The target is a glutaredoxin family protein from Gammaproteobacteria.

Target sequence: MTREREPSMTTRLIVYERLGCHLCEDMVATLAEWREELDIAIERVDVDRSKELAQRYGLRVPVLVCGDREICHFFLDLEALREVLNESESRKR

Starting nanobody, numbered sequentially along the chain: EVQLVESGGGLVQTGDSLRLSCAASGSLARYPLVAWFRQAPGKQRELVARVDDRGSADYADFAKVRFTISRDTAKQTVYLQMSSLRPEDTAVYYCAVFTPPSEYWGQGTQVTVSS

Co-folded model of the target and the binder:
């Protein structure tokens, strides 16, 4: 499992998901495999908790977001994620 | 690569039902997500219904009561059963299958609903 890590700039990501969505479960599981390497923290948000979220994201779940930027939907796109993380790193300098 | 061929479209009247079919040239089991989209003239293409490889289906709000997506793994075919059709449902309907990084689309079938 995870061990103590060196302090670093952890990037927060959101996965918009729906109950019973196995594609959502798959995306979260894959992100967990890369958590240490990419230094990311994953927040899971159930879109059915609000009408606005369900309208915006519900049919497209899972949706991976960093800040106000959508990274990918349906399936994890690691290249797109790495690109966003590199941009985030640059802006923090 | 898979080829998808939609059929079952046509000109119908308000209130009619249609069943769209999407025949795949290969195994649909390879695709964790299968969907129907539609595009009306001058509008953006929009998702109508999706079904994953465990049979969980989701629908756009306009389709939730009136449309049903299903797949027949024995026939390698995806269906969209449409009922209570309205003029607003007039569009080209496209079948699509997804397995990252690939997506495959059919050529579309026209559905026209007259008043």

Every structure and binding effect described here is computed, and none is measured.

## Variant 1: positions 53, 54 and 98

Problem: How does the starting binder, our first reference, respond to D53->N and R54->F in CDR2 with F98->L in CDR3?

Solution: The variant is far inferior by the score and has no reliable pose. In the reference, D53 hydrogen-bonds to target H22, R54 rests against that histidine, and F98 meets target F74 and F75. With both patches altered, no single swap can be blamed.

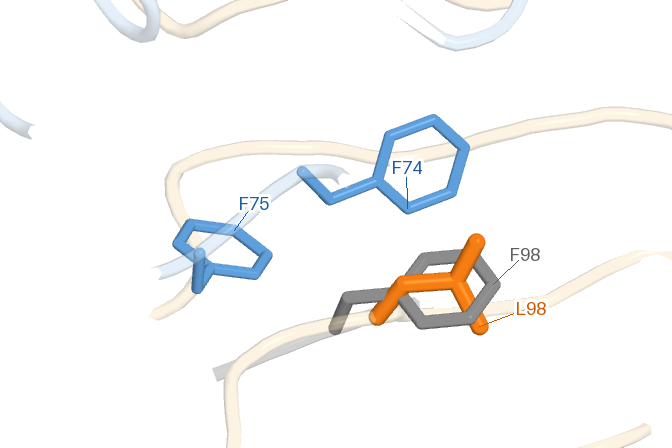
F98->L overlaid on the reference pose by target F74 and F75, with the old side chain gray, the new one orange and target residues blue. These views use one predicted model apiece and draw its polar contacts as dashes; the description keeps to bonds found in a majority of the models.

## Variant 2: position 98

Problem: What does F98->D do by itself?

Solution: By the score it is far inferior, and its placement is uncertain. Target F74 and F75 offer aspartate no charge partner, so replacing their aromatic neighbor with an acid probably costs nonpolar packing.

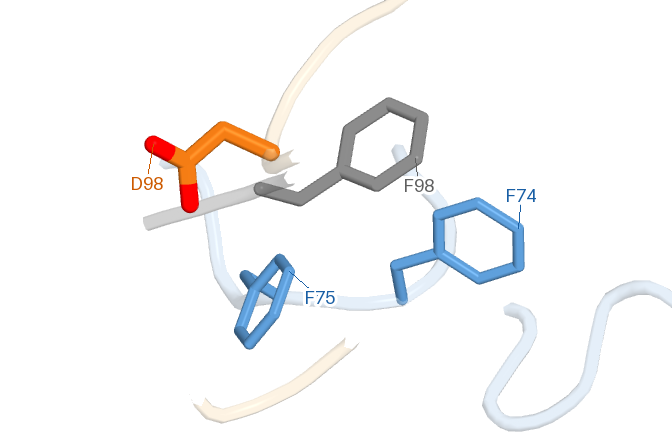
F98->D overlaid on the reference pose by target F74 and F75.

## Variant 3: position 53

Problem: How does D53->T compare?

Solution: It is inferior by the score. The hydrogen bond to target H22 disappears, threonine finds no lasting partner, and binder L33 loses touch with target F75. Threonine's hydroxyl may be poorly placed to stand in for the carboxylate.

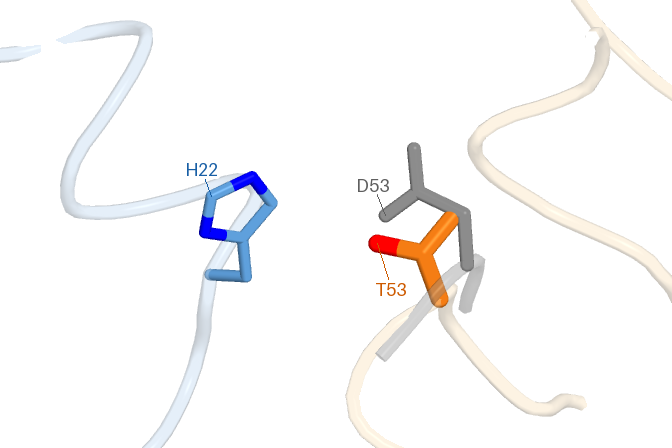
D53->T beside target H22.

## Variant 4: positions 33 and 54

Problem: What follows from L33->W in CDR1 together with R54->K?

Solution: The pair is far inferior by the score, leaving no trustworthy pose. Binder L33 normally nestles against target L23, F74 and F75, where tryptophan may be too bulky. Lysine could also disturb the contact R54 makes with target H22.

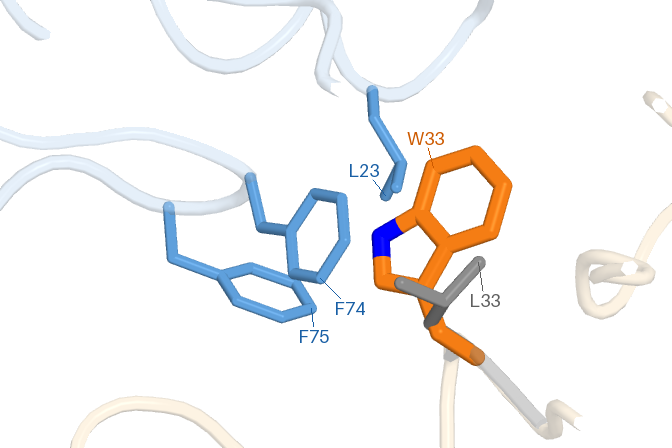
L33->W overlaid on the reference pose by target L23, F74 and F75.

## Variant 5: position 33

Problem: And what about L33->V alone?

Solution: This variant is far inferior by the score and cannot be placed with confidence. Valine is nonpolar but shorter and branched nearer the backbone, which suggests that target L23, F74 and F75 need leucine's reach and shape.

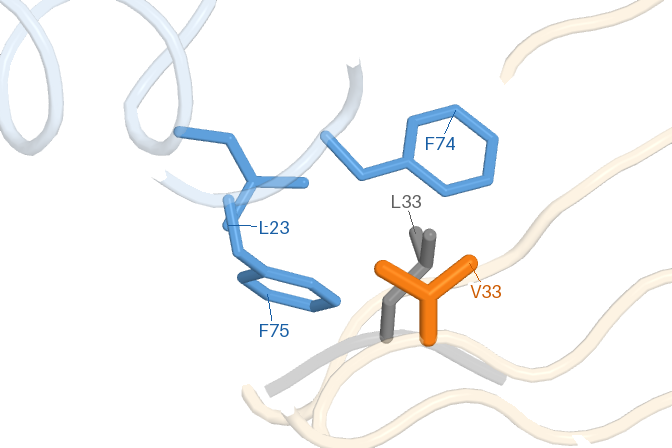
L33->V beside target L23, F74 and F75.

## Variant 6: positions 32, 33 and 59

Problem: What happens when P32->M in CDR1 and Y59->G in CDR2 accompany L33->V?

Solution: The result is far inferior by the score, with no dependable pose. In the reference, P32 lies against target F75 and Y59 only grazes target L59. L33->V is damaging enough alone, so we learn little about its companions.

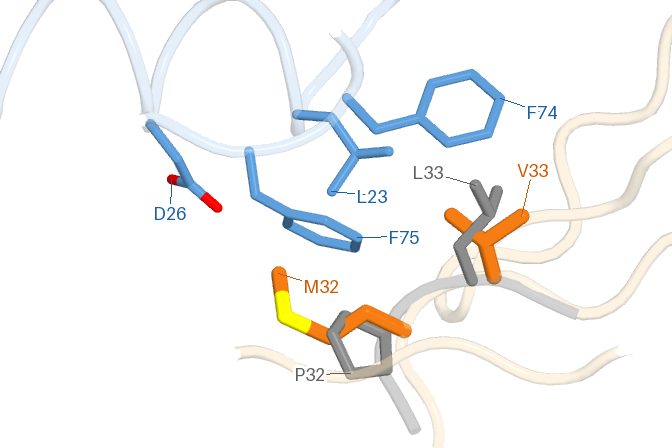
L33->V and P32->M with target L23, D26, F74 and F75.

## Variant 7: positions 56 and 98

Problem: How does S56->G in CDR2 fare with F98->I?

Solution: Superior by the score, this variant becomes the reference. Position 56 trades a faint contact with target G20 for one with H22, while I98 keeps target F74 but not F75. Elsewhere, binder R50 gains packing against target F74, D52 against target L23, and R54 forms a salt bridge with target D26. Glycine may let CDR2 settle differently, but neither swap is tested alone.

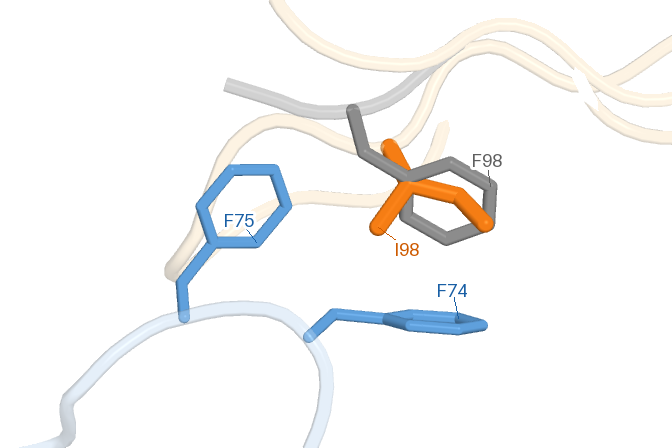
F98->I beside target F74 and F75.

## Variant 8: positions 50, 58 and 98

Problem: What comes of R50->Q and D58->E in CDR2, plus I98->L?

Solution: Together they are far inferior by the score, and no convincing pose emerges. In the reference, R50 hydrogen-bonds to the backbone of target L59 and V61, D58 pairs with target R18, and I98 touches target F74. Glutamine may fall short of those backbone groups, though any of the swaps could contribute.

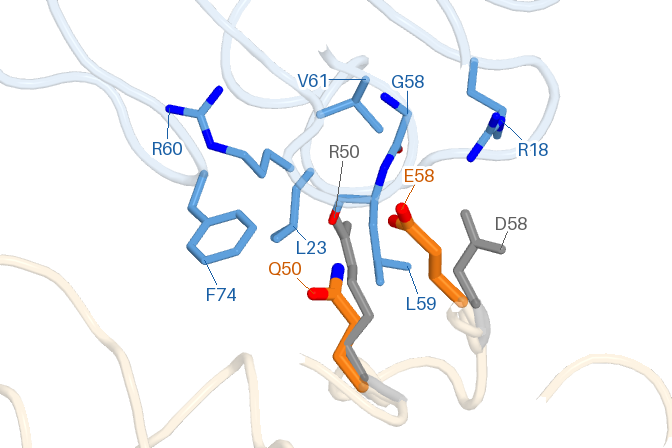
R50->Q and D58->E overlaid on the reference pose near target R18, L59, V61 and F74.

## Variant 9: position 50

Problem: What is the effect of R50->Y alone?

Solution: It is far inferior by the score, with the binder's position unresolved. Arginine combines a flexible stem with several hydrogen-bond donors, serving the backbone of target L59 and V61 while packing against L59 and F74. A rigid ring with one hydroxyl probably cannot do both jobs.

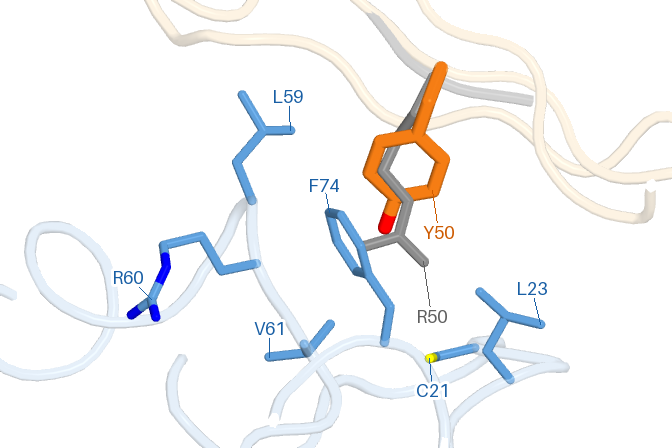
R50->Y overlaid on the reference pose near target L59, V61 and F74.

## Variant 10: position 58

Problem: Where does D58->M leave the design?

Solution: The swap is superior by the score and is carried forward. Aspartate's salt bridge with target R18 and contact with target L59 give way to methionine packing against target R18, C21 and V61. Binder D52 also loses its contact with target L23. Covering this partly nonpolar patch appears to be worth more than the charge pair.

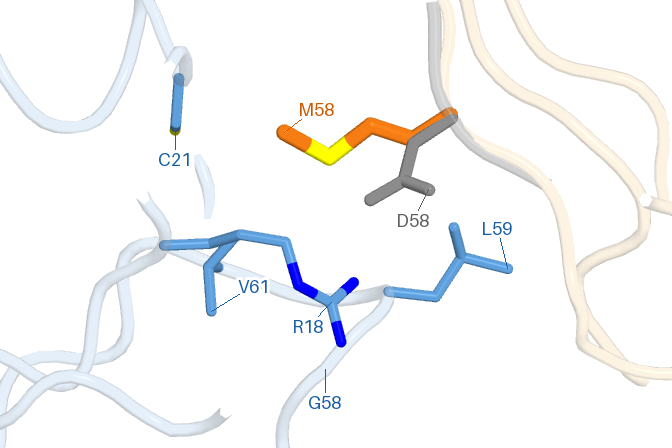
D58->M among target R18, C21, L59 and V61.

## Variant 11: positions 50, 54 and 56

Problem: How do R50->G, R54->K and G56->A work together?

Solution: They are inferior by the score, and the binder adopts a different pose in which none of the three holds a stable contact. Gone are R50's backbone hydrogen bonds, R54's bridge to target D26 and G56's light touch on target H22. Losing the arginines plausibly explains the move.

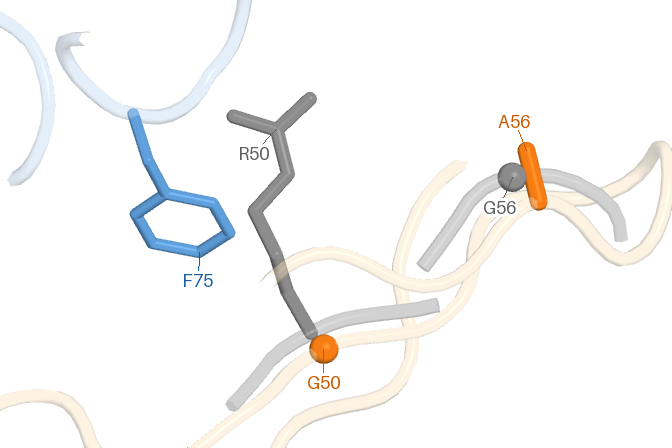
R50->G and G56->A near target F75, with the old binder overlaid on the new pose.

## Variant 12: position 99

Problem: What does T99->S in CDR3 change?

Solution: The variant is about level by the score, so the reference stays. Neither residue has a persistent target contact, which may be why the lost methyl group matters little.

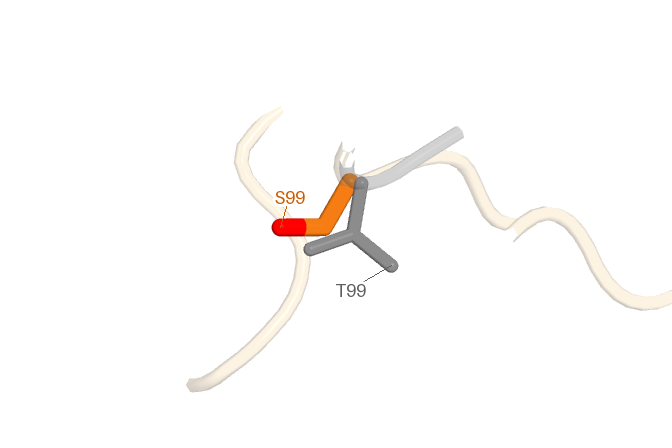
T99->S, with no target residue near enough to draw.

## Variant 13: positions 54 and 59

Problem: What do we get from R54->Y with Y59->L?

Solution: By the score, the combination is inferior. Y54 packs against target H22 and hydrogen-bonds to it, but the salt bridge to target D26 goes, as do binder D52's bond and packing with H22. Binder position 59 brushes target L59 either way. The new bond seemingly fails to repay those losses, although Y59->L may contribute.

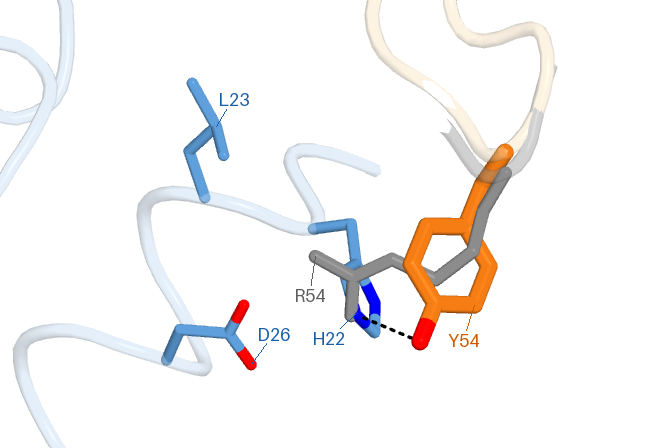
R54->Y beside target H22, L23 and D26.

## Variant 14: positions 50 and 54

Problem: How does the binder respond to R50->K and R54->K?

Solution: It is far inferior by the score and lacks a credible pose. Lysine keeps the charge but not arginine's broad, flat tip. That tip may be needed to engage the backbone of target L59 and V61, to pair with target D26, or both.

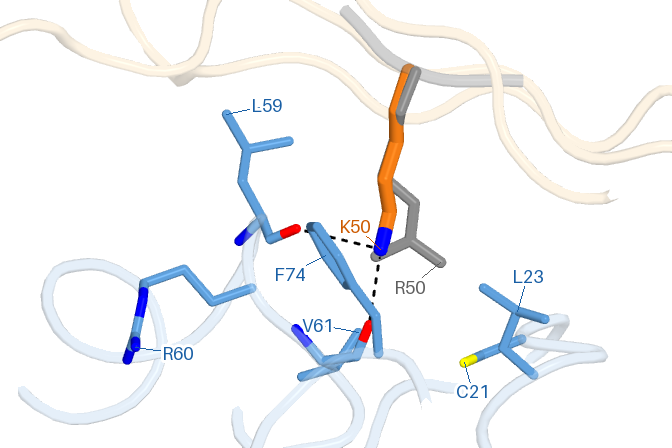
R50->K near target L59, V61 and F74.

## Variant 15: positions 50, 58 and 59

Problem: What results from R50->V, M58->L and Y59->I?

Solution: The trio is far inferior by the score, and its pose is unreliable. Valine's side chain cannot make R50's hydrogen bonds, the likeliest cause. Leucine may also fit target R18, C21 and V61 less well than methionine, while Y59 has only a marginal contact to lose.

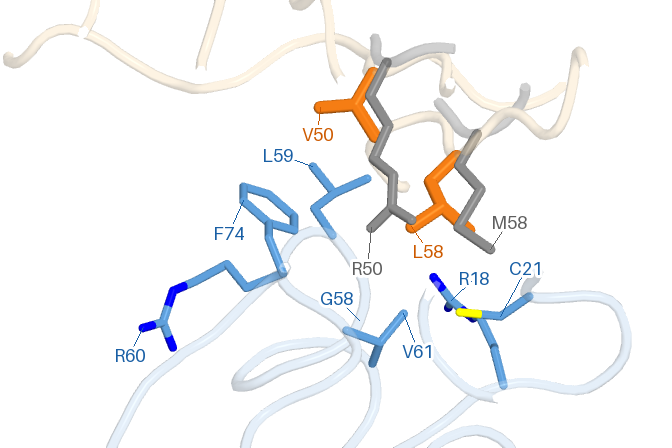
M58->L and R50->V near target R18, C21, L59, V61 and F74.

## Variant 16: positions 98, 99 and 101

Problem: How does CDR3 take I98->F, T99->S and P101->L?

Solution: This variant is superior by the score and becomes the reference. F98 packs against target F74 and F75, as I98 also does by this stage. S99 skims target F75, and position 101 still has no lasting contact. Binder L33 loses target F75, and R50 loses target F74. The contacts do not explain the gain, and T99->S alone makes little difference, so aromatic packing or altered loop shape are possibilities.

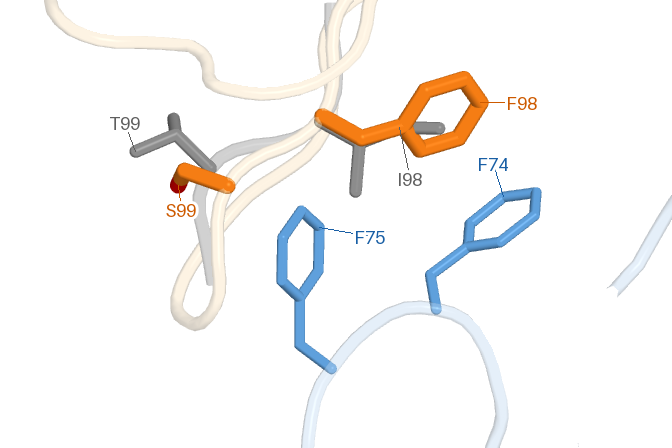
I98->F and T99->S beside target F74 and F75.

## Variant 17: positions 59 and 98

Problem: What happens with Y59->S and F98->S?

Solution: The variant is far inferior by the score, with no secure pose. Y59 only borders target L59, whereas F98 covers target F74 and F75. A small polar residue at 98 is the likelier cause, echoing F98->D.

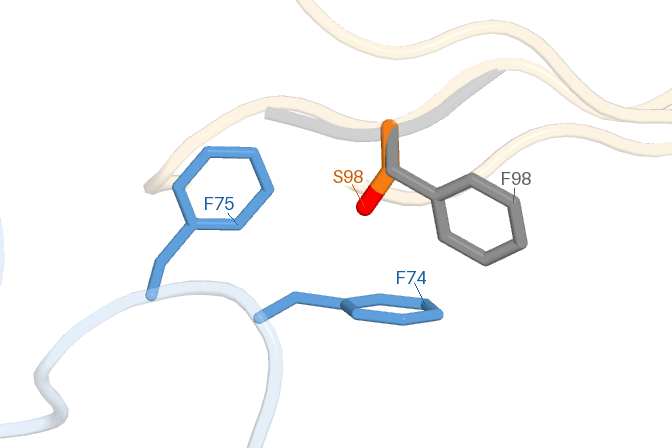
F98->S overlaid on the reference pose by target F74 and F75.

## What the predictions favor

Variant 16 is the best overall, far superior to the start by the score and with a confidently predicted interface. It carries S56->G, D58->M, T99->S and P101->L, with phenylalanine restored at 98.

Final sequence: EVQLVESGGGLVQTGDSLRLSCAASGSLARYPLVAWFRQAPGKQRELVARVDDRGGAMYADFAKVRFTISRDTAKQTVYLQMSSLRPEDTAVYYCAVFSPLSEYWGQGTQVTVSS

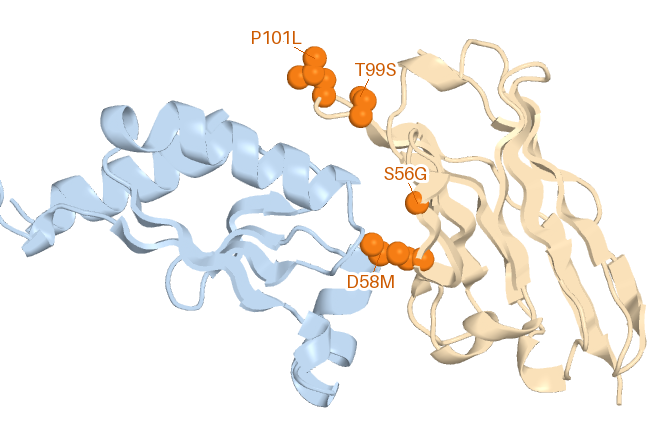
The final complex, with the target pale blue, the binder pale orange and side chains that differ from the start as orange spheres.

The predictions favor nonpolar cover for target L23, F74 and F75, supplied by binder L33, P32, P100 and a large hydrophobic residue at 98, either phenylalanine or isoleucine. They favor arginine at 50 for the backbone of target L59 and V61, with framework L47 against target L59, and methionine over aspartate at 58 for target R18, C21 and V61. Around target H22 they favor binder D52 as a hydrogen-bond partner and R54, which also reaches target D26. Aspartate is preferred to threonine at 53, although its bond to H22 is absent from the final interface.

They argue against polar residues at 98 and against shortening L33 to valine. Every variant that replaces R50 or R54 is also inferior by the score, even with lysine, though only R50 is tested alone.